# Editing an antibody Fv against YjcQ

The target was the YjcQ protein: MAQNDYFVIVYQVLKYLYECLKKGEKPEACYLTASAYNIPENYWQYIILSLITEEYVKGIAVNHTKDGVLLGDLPDAIITPKGISYLFENSLIEKAKRTLKDVKEMVPFV

The starting Fv, numbered sequentially along each chain, was: VH: QVQLQESGPGLVKPSQTLSLTCSFSGFSVSSSSFSVGWIRQPSGKGLEWLAHIWAGGSTSYNPSLKSRLTISKDTSKNQVSLKITSVTAADTAVYFCARSGGFLTIFTSWGQGTLVTVSS VL: DIQMTQSTSSLSASVGDRVTITCRASQSINLELNWYQQKPGKAVKLLIYWADLLESGVPSRFSGSGSGTDYTLTISSLQQEDFATYFCQQSLDFSVTFGQGTKLEIK

Structure prediction before any mutation:
């Protein structure tokens, strides 16, 4: 596991969605993929589901099936006021900073 | 390790188009986490960010120069290029390419820089 | 556009001195402040990222601090190799900006 990379990925995703919100632009799918963060698909799905469950992100359909959770179109994602508050709380960036300690490259996953 | 090297014309005449190339070793420009920016420095002056190409292919440009700039990548050559149109003496500078990752626009590796002089 | 200001363009100091270089943003940048070192003829080197994280291989005499709009780079005991120009850069906005630089010169 890339040194508690959960919070680094969350920080980047929320930051990107906030930029999209400010510009009135829809997020691009290529930046909302497991490969964009060099992580397994199931870990990516866990991260996105966590953001939805915590109400940091809305607009993505969540369908519970017998075989697991199916997520709707990620470009429909919208950061919520709670997500914006979380993005700018010291707790998130400080957790992300702990993940990046001792990592030479700021792109931790390639 | 990751290394970057700029290549440029050295001398360009006013009104022409300046073309710069950044070559990489130690990683692939086709990587989903690969992001590259261009920064310049006129002699004796500070650093000015010009453009960034993100891992997914989207681009960002310095608003004051946007109409003159084009950044692109060539995955077959493992290169990133910057084009600046209609150059003037104000474009005389050392040009750097630098690698960053994701949406953390922190330039962790820089090239040595290449001097471009715009002169008649 | 977020403006980055380094109020001191040039600073003189001696080997062994404690040196502080300041950087101010035109708006809060949520700790997304990075410091770079530039020496003539050398590639620019990342020193500090996100206000206070030391890049790998950077000597521990370098440290960063600050929050909101005001940030500092500190060199606790200046060495001969530390004479260089130091730039701050905000990375909060995707359109990144640099301070104009502080040149650290030998006294």
């Amino acid at each position: 596991m890339a040194q508690n990379d959960y919070f680094v990925i969350v920080y980047q995703v929320l930051k990107y969605l906030y930029e999209c919100l400010k510009k009135g632009e829809k997020p691009e799918a290529c930046y909302l993929t497991a490969s964009a963060y060099n992580i397994p698909e199931n870990y990516w799905q866990y991260i996105i589901l966590s953001l939805i469950t915590e109400e940091y992100v809305k607009g993505i359909a969540v369908n519970h099936t017998k075989d697991g959770v199916l997520l709707g179109d990620l470009p429909d994602a919208i950061i919520t006021p709670k997500g914006i508050s979380y993005l700018f709380e010291n707790s998130l960036i400080e957790k992300a900073k702990r993940t990046l300690k001792d990592v030479k490259e700021m792109v931790p996953f390639v | 390790q990751v290394q970057l090297q700029e290549s440029g014309p050295g001398l360009v005449k006013p009104s022409q188009t300046l073309s710069l190339t950044c070559s990489f070793s130690g990683f692939s420009v086709s990587s989903s986490s690969f992001s590259v920016g261009w920064i310049r420095q006129p002699s004796g002056k500070g650093l000015e960010w010009l453009a960034h190409i993100w891992a997914g292919g989207s681009t960002s440009y310095n608003p004051s120069l946007k109409s003159r700039l084009t950044i692109s990548k060539d995955t077959s050559k493992n290169q990133v290029s910057l084009k600046i149109t209609s150059v003037t003496a104000a474009d005389t500078a050392v040009y750097f390419c630098a690698r960053s990752g994701g949406f953390l626009t922190i330039f962790t590796s820089w090239g040595q820089g290449t001097l471009v002089t715009v002169s008649s | 556009d977020i403006q980055m200001t380094q109020s001191t363009s040039s600073l003189s100091a001696s080997v062994g001195d404690r040196v502080t270089i300041t950087c101010r943003a035109s708006q809060s940048i949520n700790l997304e402040l990075n410091w770079y070192q530039q020496k003539p003829g050398k590639a620019v080197k990342l020193l500090i990222y996100w206000a206070d994280l030391l890049e790998s291989g950077v000597p521990s005499r370098f440290s960063g601090s600050g929050s909101g709009t005001d940030y500092t780079l500190t060199i606790s005991s200046l060495q001969q190799e530390d004479f260089a120009t130091y730039f701050c850069q905000q990375s909060l906005d995707f359109s990144v900006t640099f301070g104009q630089g502080t040149k650290l010169e030998i006294k």

Every structure and every rise or fall in binding was predicted by computer, and none was checked by measurement.

(1) The first variant made three VH edits: S to D at position 60, G to F at position 101 and F to L at position 103. S60 had no stable target contact, G101 grazed target V107, and F103 lay against target Y16 and Y31, with backbone hydrogen bonds to Q12 and K15. Predicted affinity was higher, making this the running best. VH L103 lost the K15 bond, kept the other contacts and added packing against target Q12, while VH D60 and F101 brushed target K23 and Q12, respectively. Leucine may have fitted more easily, but no edit could take sole credit.

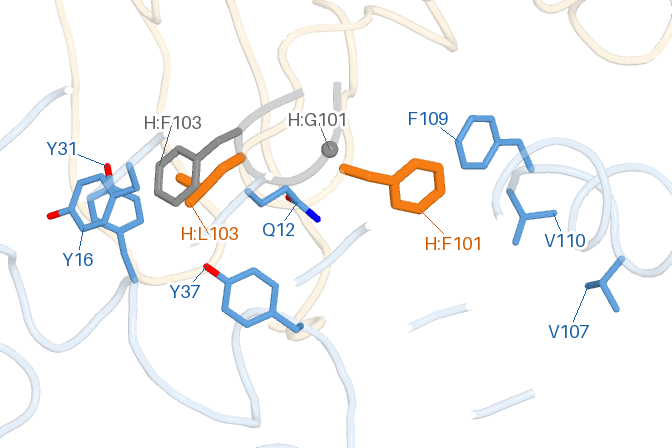
VH F to L at position 103 and G to F at position 101 near target Q12, Y16, Y31 and V107, with old side chains gray, new ones orange and target residues blue. The close-ups each come from a single predicted structure, whose polar contacts are dashed; a bond that most other predictions lack is treated as absent in the text.

(2) Next came F to I at VH position 101, L to V at VL position 31 and D to F at VL position 52. The old residues had, respectively, grazed target Q12, packed against I93 and formed a salt bridge with K97. Predicted binding was much weaker, and the edits were dropped. The complex could not be modelled reliably, so the lost charge pair was only a possible cause.

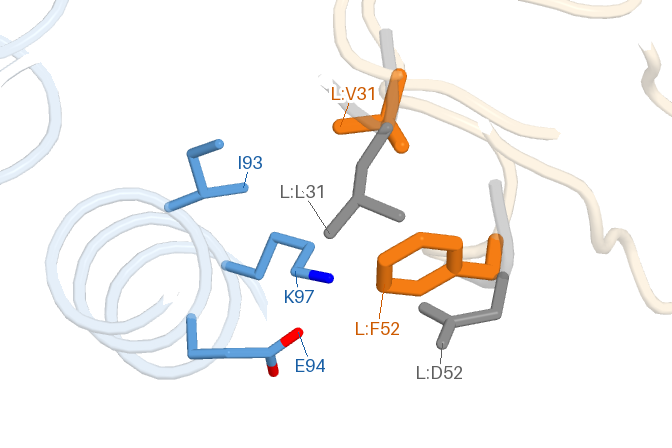
VL L to V at position 31 and D to F at position 52, with target I93, E94 and K97.

(3) In VL, L to F at position 53 replaced a leucine resting on target K97 and L100. The variant underperformed the running best in silico. The ring touched target K97 and K101, VL contacts with target K104 disappeared, and VL D52 sat near the similarly negative target E94. The bulkier side chain may have nudged its loop out of place.

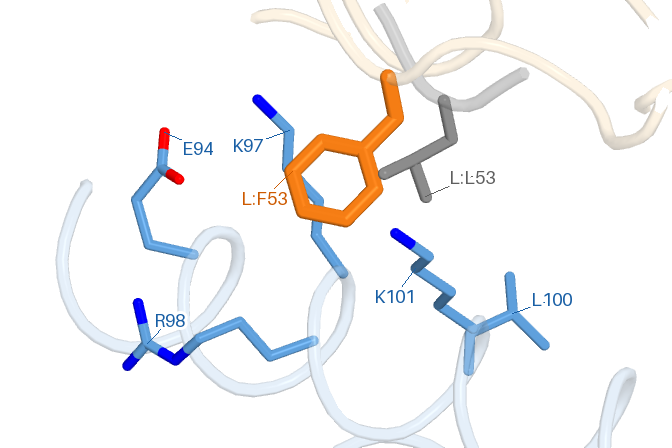
VL L to F at position 53, with target E94, K97, L100 and K101.

(4) VH L104 lay against target Q12 before the edit L to R at position 104. Computed binding went down sharply, so leucine stayed. No dependable binding arrangement emerged, though a long, charged side chain was plausibly hard to bury where a compact, nonpolar one had been.

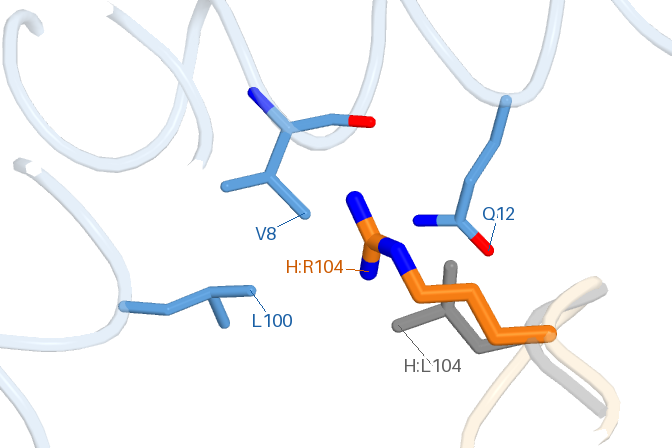
VH L to R at position 104, overlaid on the earlier pose, with target V8, Q12 and L100.

(5) The VL edit F to Y at position 94 added a hydroxyl to a ring nestled against target K15 and Y16. Predicted binding was stronger, and the variant became the running best. Tyrosine kept both contacts and also reached target E19, while VH S32 and F34 made new hydrogen bonds elsewhere. A ring with a polar tip probably suited this partly aromatic, partly charged patch.

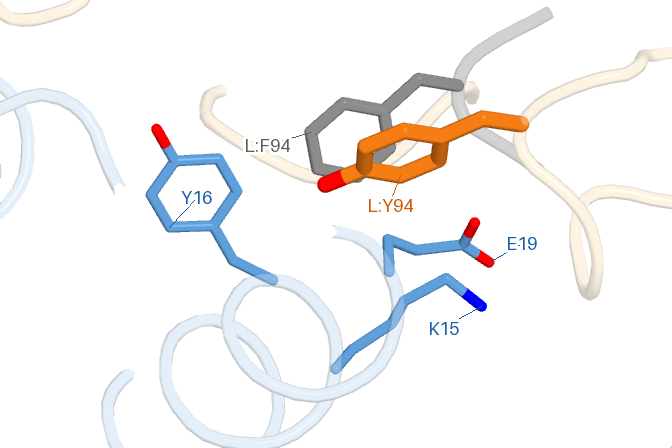
VL F to Y at position 94, with target K15, Y16 and E19.

(6) In VL, N to Y at position 30 changed a residue that only skimmed target Y11, L87, F88, N90 and I93. Predicted affinity was lower, and asparagine was retained. Tyrosine settled against target F88, but hydrogen bonds from VH S32 to target S35 and VH G57 to target E28 were lost. The local gain apparently came at a cost across the interface.

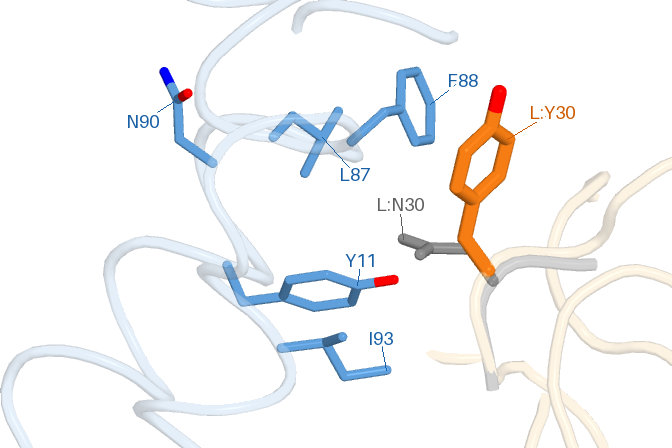
VL N to Y at position 30, with target Y11, F88 and I93.

(7) The edit T to I at VH position 105 altered a CDR-H3 residue with no lasting hold on the target. Computed binding went up, and the edit joined the running best. Isoleucine made no lasting contact either. VL D93 no longer sat close to the like-charged target E19, but VH S32 lost hydrogen bonds to target S35 and A36, so the contacts did not clearly explain the gain.

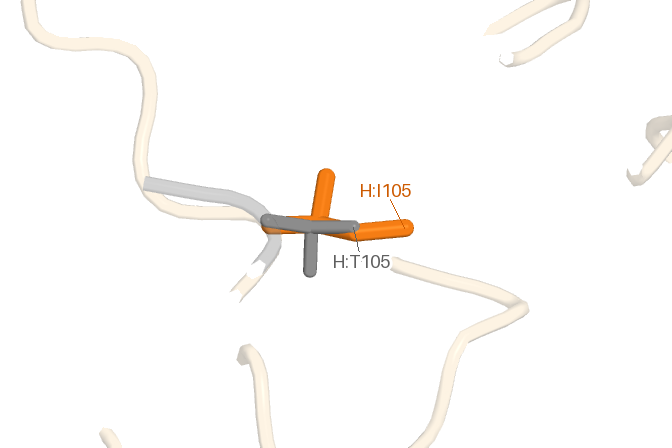
VH T to I at position 105, with no target residue near enough to draw.

(8) This variant combined S to Y at VH position 58, E to I at VL position 32 and Y to R at VL position 94. VH S58 had hydrogen-bonded to target E28, VL E32 had engaged target Y11 and K15, and VL Y94 had covered target K15, Y16 and E19. Predicted affinity fell far below the running best, and the Fv could not be placed with confidence. Removing an acid and adding a positive charge near target K15 may have contributed.

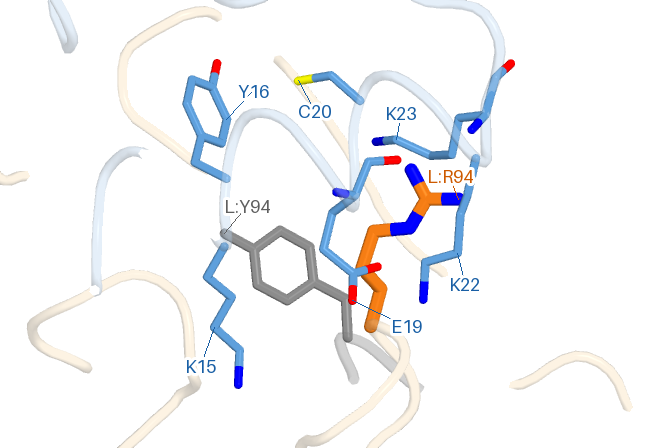
VL Y to R at position 94, overlaid on the earlier pose, with target K15, Y16, E19 and K22.

(9) In VH, R to F at position 99 replaced an arginine in glancing contact with target V110. The edit was predicted to destabilize the complex and was not kept. Phenylalanine found no consistent partner, and VH S32, F34 and A55 lost contacts with target C30 and Y31, although other contacts formed. Arginine may have helped position the neighbouring loops.

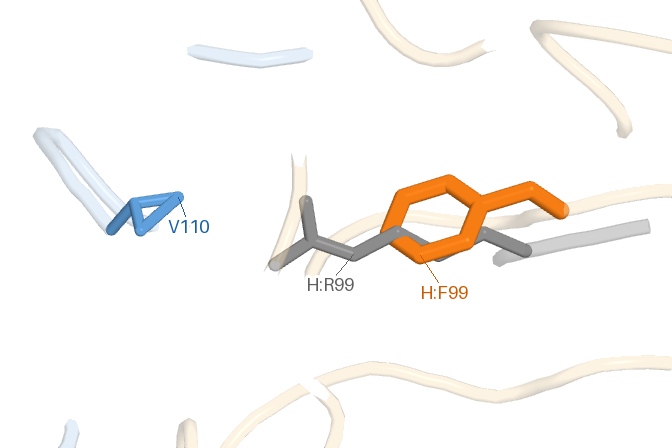
VH R to F at position 99, with target V110.

(10) Three VH edits came together: S to P at position 32, G to K at position 56 and L to F at position 103. S32 had touched target C30 and A36, G56 had a backbone hydrogen bond to target E28, and L103 had sat among target Q12, Y16 and Y31. The variant greatly underperformed the running best in silico. The Fv shifted, with VH P32 only brushing the target, K56 meeting target C30, and F103 lying against target Y31, A36 and Y37. Any of the edits could have driven the move.

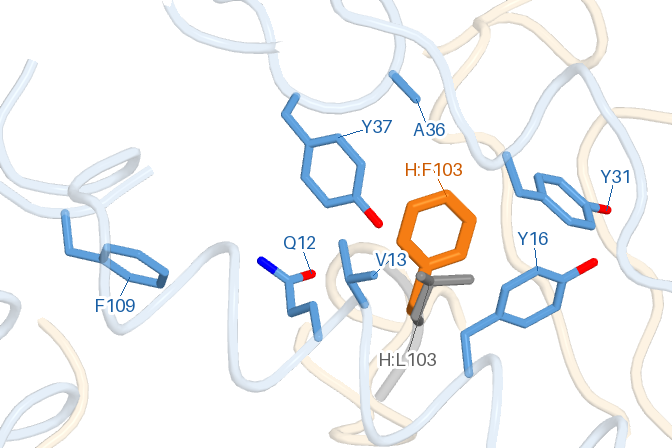
VH L to F at position 103, with target Q12, Y16, Y31, A36 and Y37.

(11) The VL edit L to D at position 92 replaced a residue that leaned on target F88 and made a backbone hydrogen bond to target K15. Predicted binding was far weaker, so the running best stood. Aspartate merely grazed K15, and the Fv changed position. Nonpolar packing against F88 seemed more valuable here than another acid near the lysine.

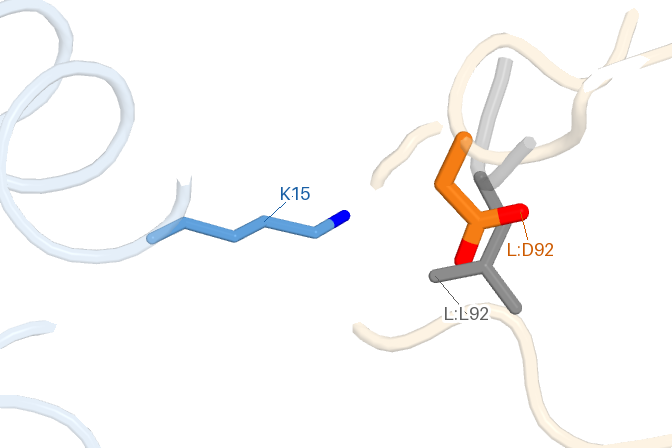
VL L to D at position 92 beside target K15, with the old binder overlaid on the new pose.

(12) The next variant joined S to N at VH position 32, S to T at VH position 33 and Y to N at VL position 49. VH S32 had packed against target C30 and A36, VH S33 had skimmed target A36 and F109, and VL Y49 had skimmed target L100 and M106. Computed binding went down, and all three were discarded. VH N32 hydrogen-bonded to target S35 and VH T33 packed against target A36, but VL N49 lost touch, and VL L31 and W50 lost packing on target E94 and I93. The framework tyrosine may have supported those VL loops.

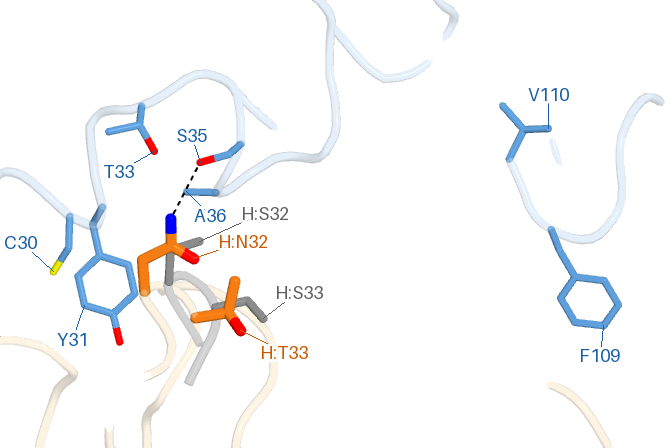
VH S to N at position 32 and S to T at position 33, with target C30, S35 and A36.

(13) VL received E to L at position 32, E to M at position 55 and S to N at position 91. E32 had a hydrogen bond to target Y11 and a salt bridge with target K15, E55 had no regular partner, and S91 had a backbone hydrogen bond to that same lysine. Predicted affinity was much lower than for the running best. VL N91 kept the backbone bond and M55 remained unengaged, while L32 retained only packing against target Y11. Losing the polar contacts of VL E32 was the likeliest cause, though that edit was not isolated.

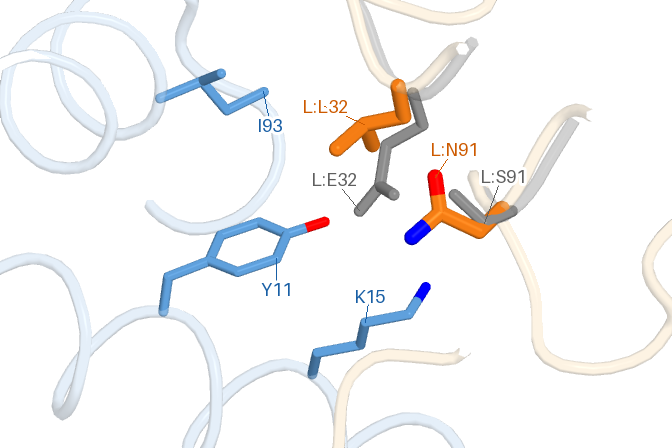
VL E to L at position 32 and S to N at position 91, with target Y11, K15 and I93.

(14) The VH edit L to F at position 103 was then made alone, restoring the starting residue where leucine contacted target Q12, Y16 and Y31. Computed binding dropped steeply, and leucine remained. The ring held target Q12 and Y31 but lost Y16, and VH S32, F34 and A55 lost contacts with target C30 and Y31. This suggested that phenylalanine was too bulky here, and that leucine had contributed to the first variant's gain.

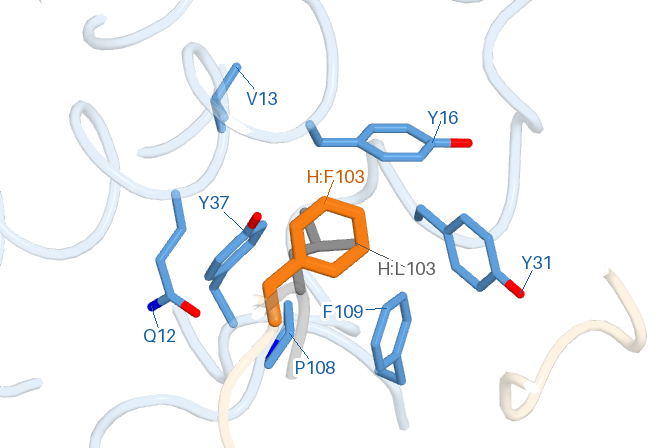
VH L to F at position 103, with target Q12, V13, Y16 and Y31.

(15) Another variant carried S to G at VH position 58, F to E at VH position 101 and D to S at VL position 93. In the running best, these residues respectively hydrogen-bonded to target E28, packed against M106, and lightly touched E19 and K22. The set was predicted to destabilize the complex severely and was dropped. The Fv moved, leaving all three new residues with only faint contacts. Giving up both target E28 and M106 plausibly loosened the hold of VH.

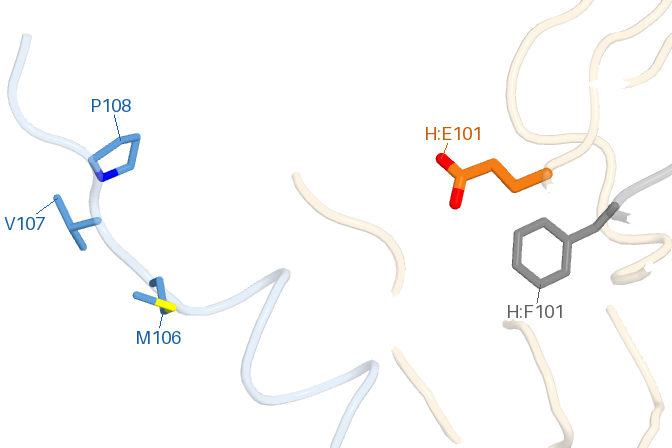
VH F to E at position 101, with target M106, V107 and P108.

(16) In VH, S to H at position 58 changed a serine that held target E28 through packing and both backbone and side-chain hydrogen bonds. Predicted binding was weaker, so serine stayed. Histidine preserved the packing and a side-chain bond, but the backbone bond was gone. A small residue probably let the loop approach more closely.

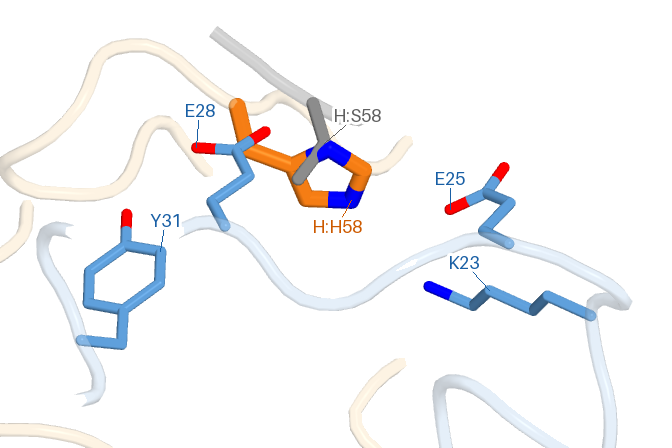
VH S to H at position 58, with target K23, E25, E28 and Y31.

(17) The edit G to K at VH position 56, now on its own, replaced the glycine that made a backbone hydrogen bond to target E28. It underperformed the running best by a wide margin in silico. Lysine lay against target C30 instead of pairing with E28, the Fv shifted, and backbone bonds to target Y31 were lost. This turn probably depended on glycine's small size or its unusual backbone freedom.

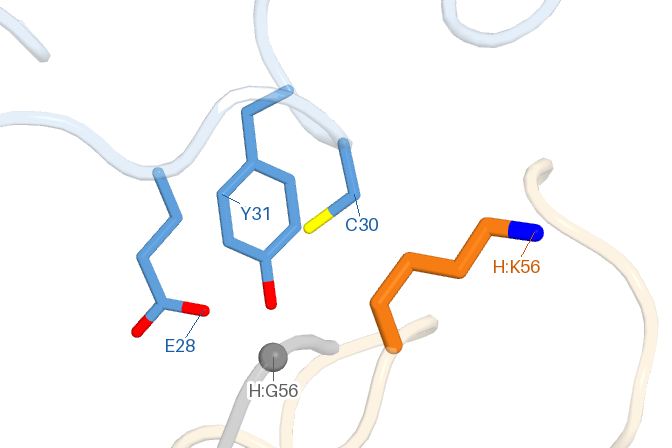
VH G to K at position 56, with target E28, C30 and Y31.

(18) In VH, G to E at position 102 put an acid where glycine had just brushed target Q12. Predicted affinity was far lower, and the edit was not kept. Glutamate hydrogen-bonded to target Q3, while VH F101 and VL Y49 met target M1. These added contacts did not explain the loss, though loop strain or a partly buried charge might.

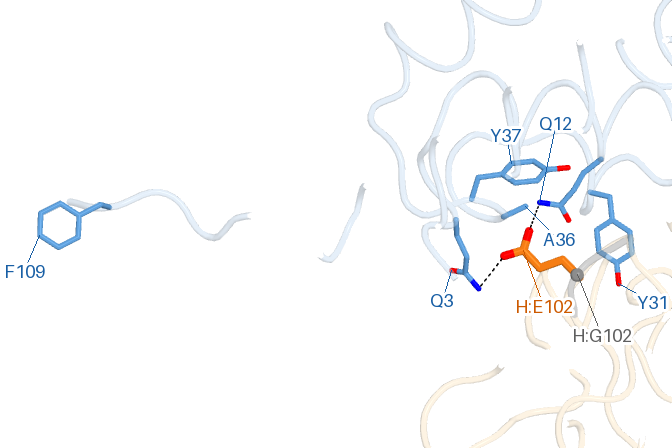
VH G to E at position 102, with target Q3, Q12, Y31 and Y37.

The overall best was variant 7, with far stronger predicted binding than the start and a confidently modelled interface. In VH it carried S to D at position 60, G to F at position 101, F to L at position 103 and T to I at position 105. In VL it carried F to Y at position 94.

Its sequence was: VH: QVQLQESGPGLVKPSQTLSLTCSFSGFSVSSSSFSVGWIRQPSGKGLEWLAHIWAGGSTDYNPSLKSRLTISKDTSKNQVSLKITSVTAADTAVYFCARSFGLLIIFTSWGQGTLVTVSS VL: DIQMTQSTSSLSASVGDRVTITCRASQSINLELNWYQQKPGKAVKLLIYWADLLESGVPSRFSGSGSGTDYTLTISSLQQEDFATYFCQQSLDYSVTFGQGTKLEIK

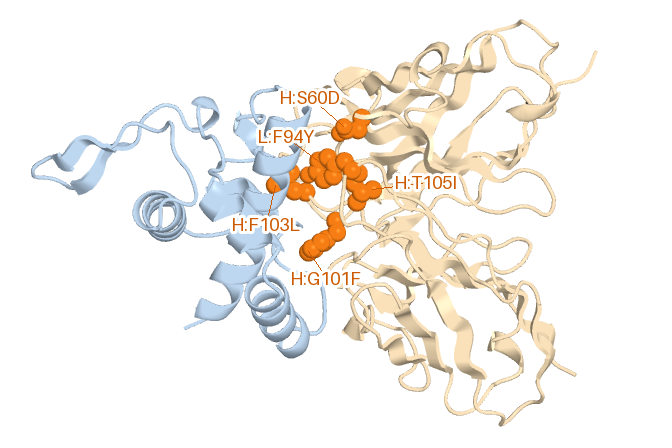
The whole final complex, with the target pale blue, the binder pale orange and side chains that differ from the start as orange spheres.

Against YjcQ, the predictions favored a compact, nonpolar CDR-H3 over target Y11, Q12, Y16 and Y31, with glycine at VH 102 and leucines at 103 and 104. Isoleucine was preferred at VH 105 even without direct contact. Around target E28 and Y31, they favored small residues that allowed backbone hydrogen bonds, particularly VH G56 and S58. VH D60 paired with target K23 and VH F101 rested on target M106, though neither was tested alone.

In VL, the predictions favored tyrosine at 94 against target K15, Y16 and E19, leucine at 92 against target F88, and leucine at 53 along target K97 and L100. The best model also paired the acids VL E32 and D52 with target K15 and K97, and placed the unedited VL W50 and VH W54 against target Y11 and Y31. The changes to avoid, on this computed evidence, were new charges at VH 56, 102 and 104 or VL 92, larger rings at VH 58 and 103 or VL 30 and 53, and phenylalanine in place of VH R99.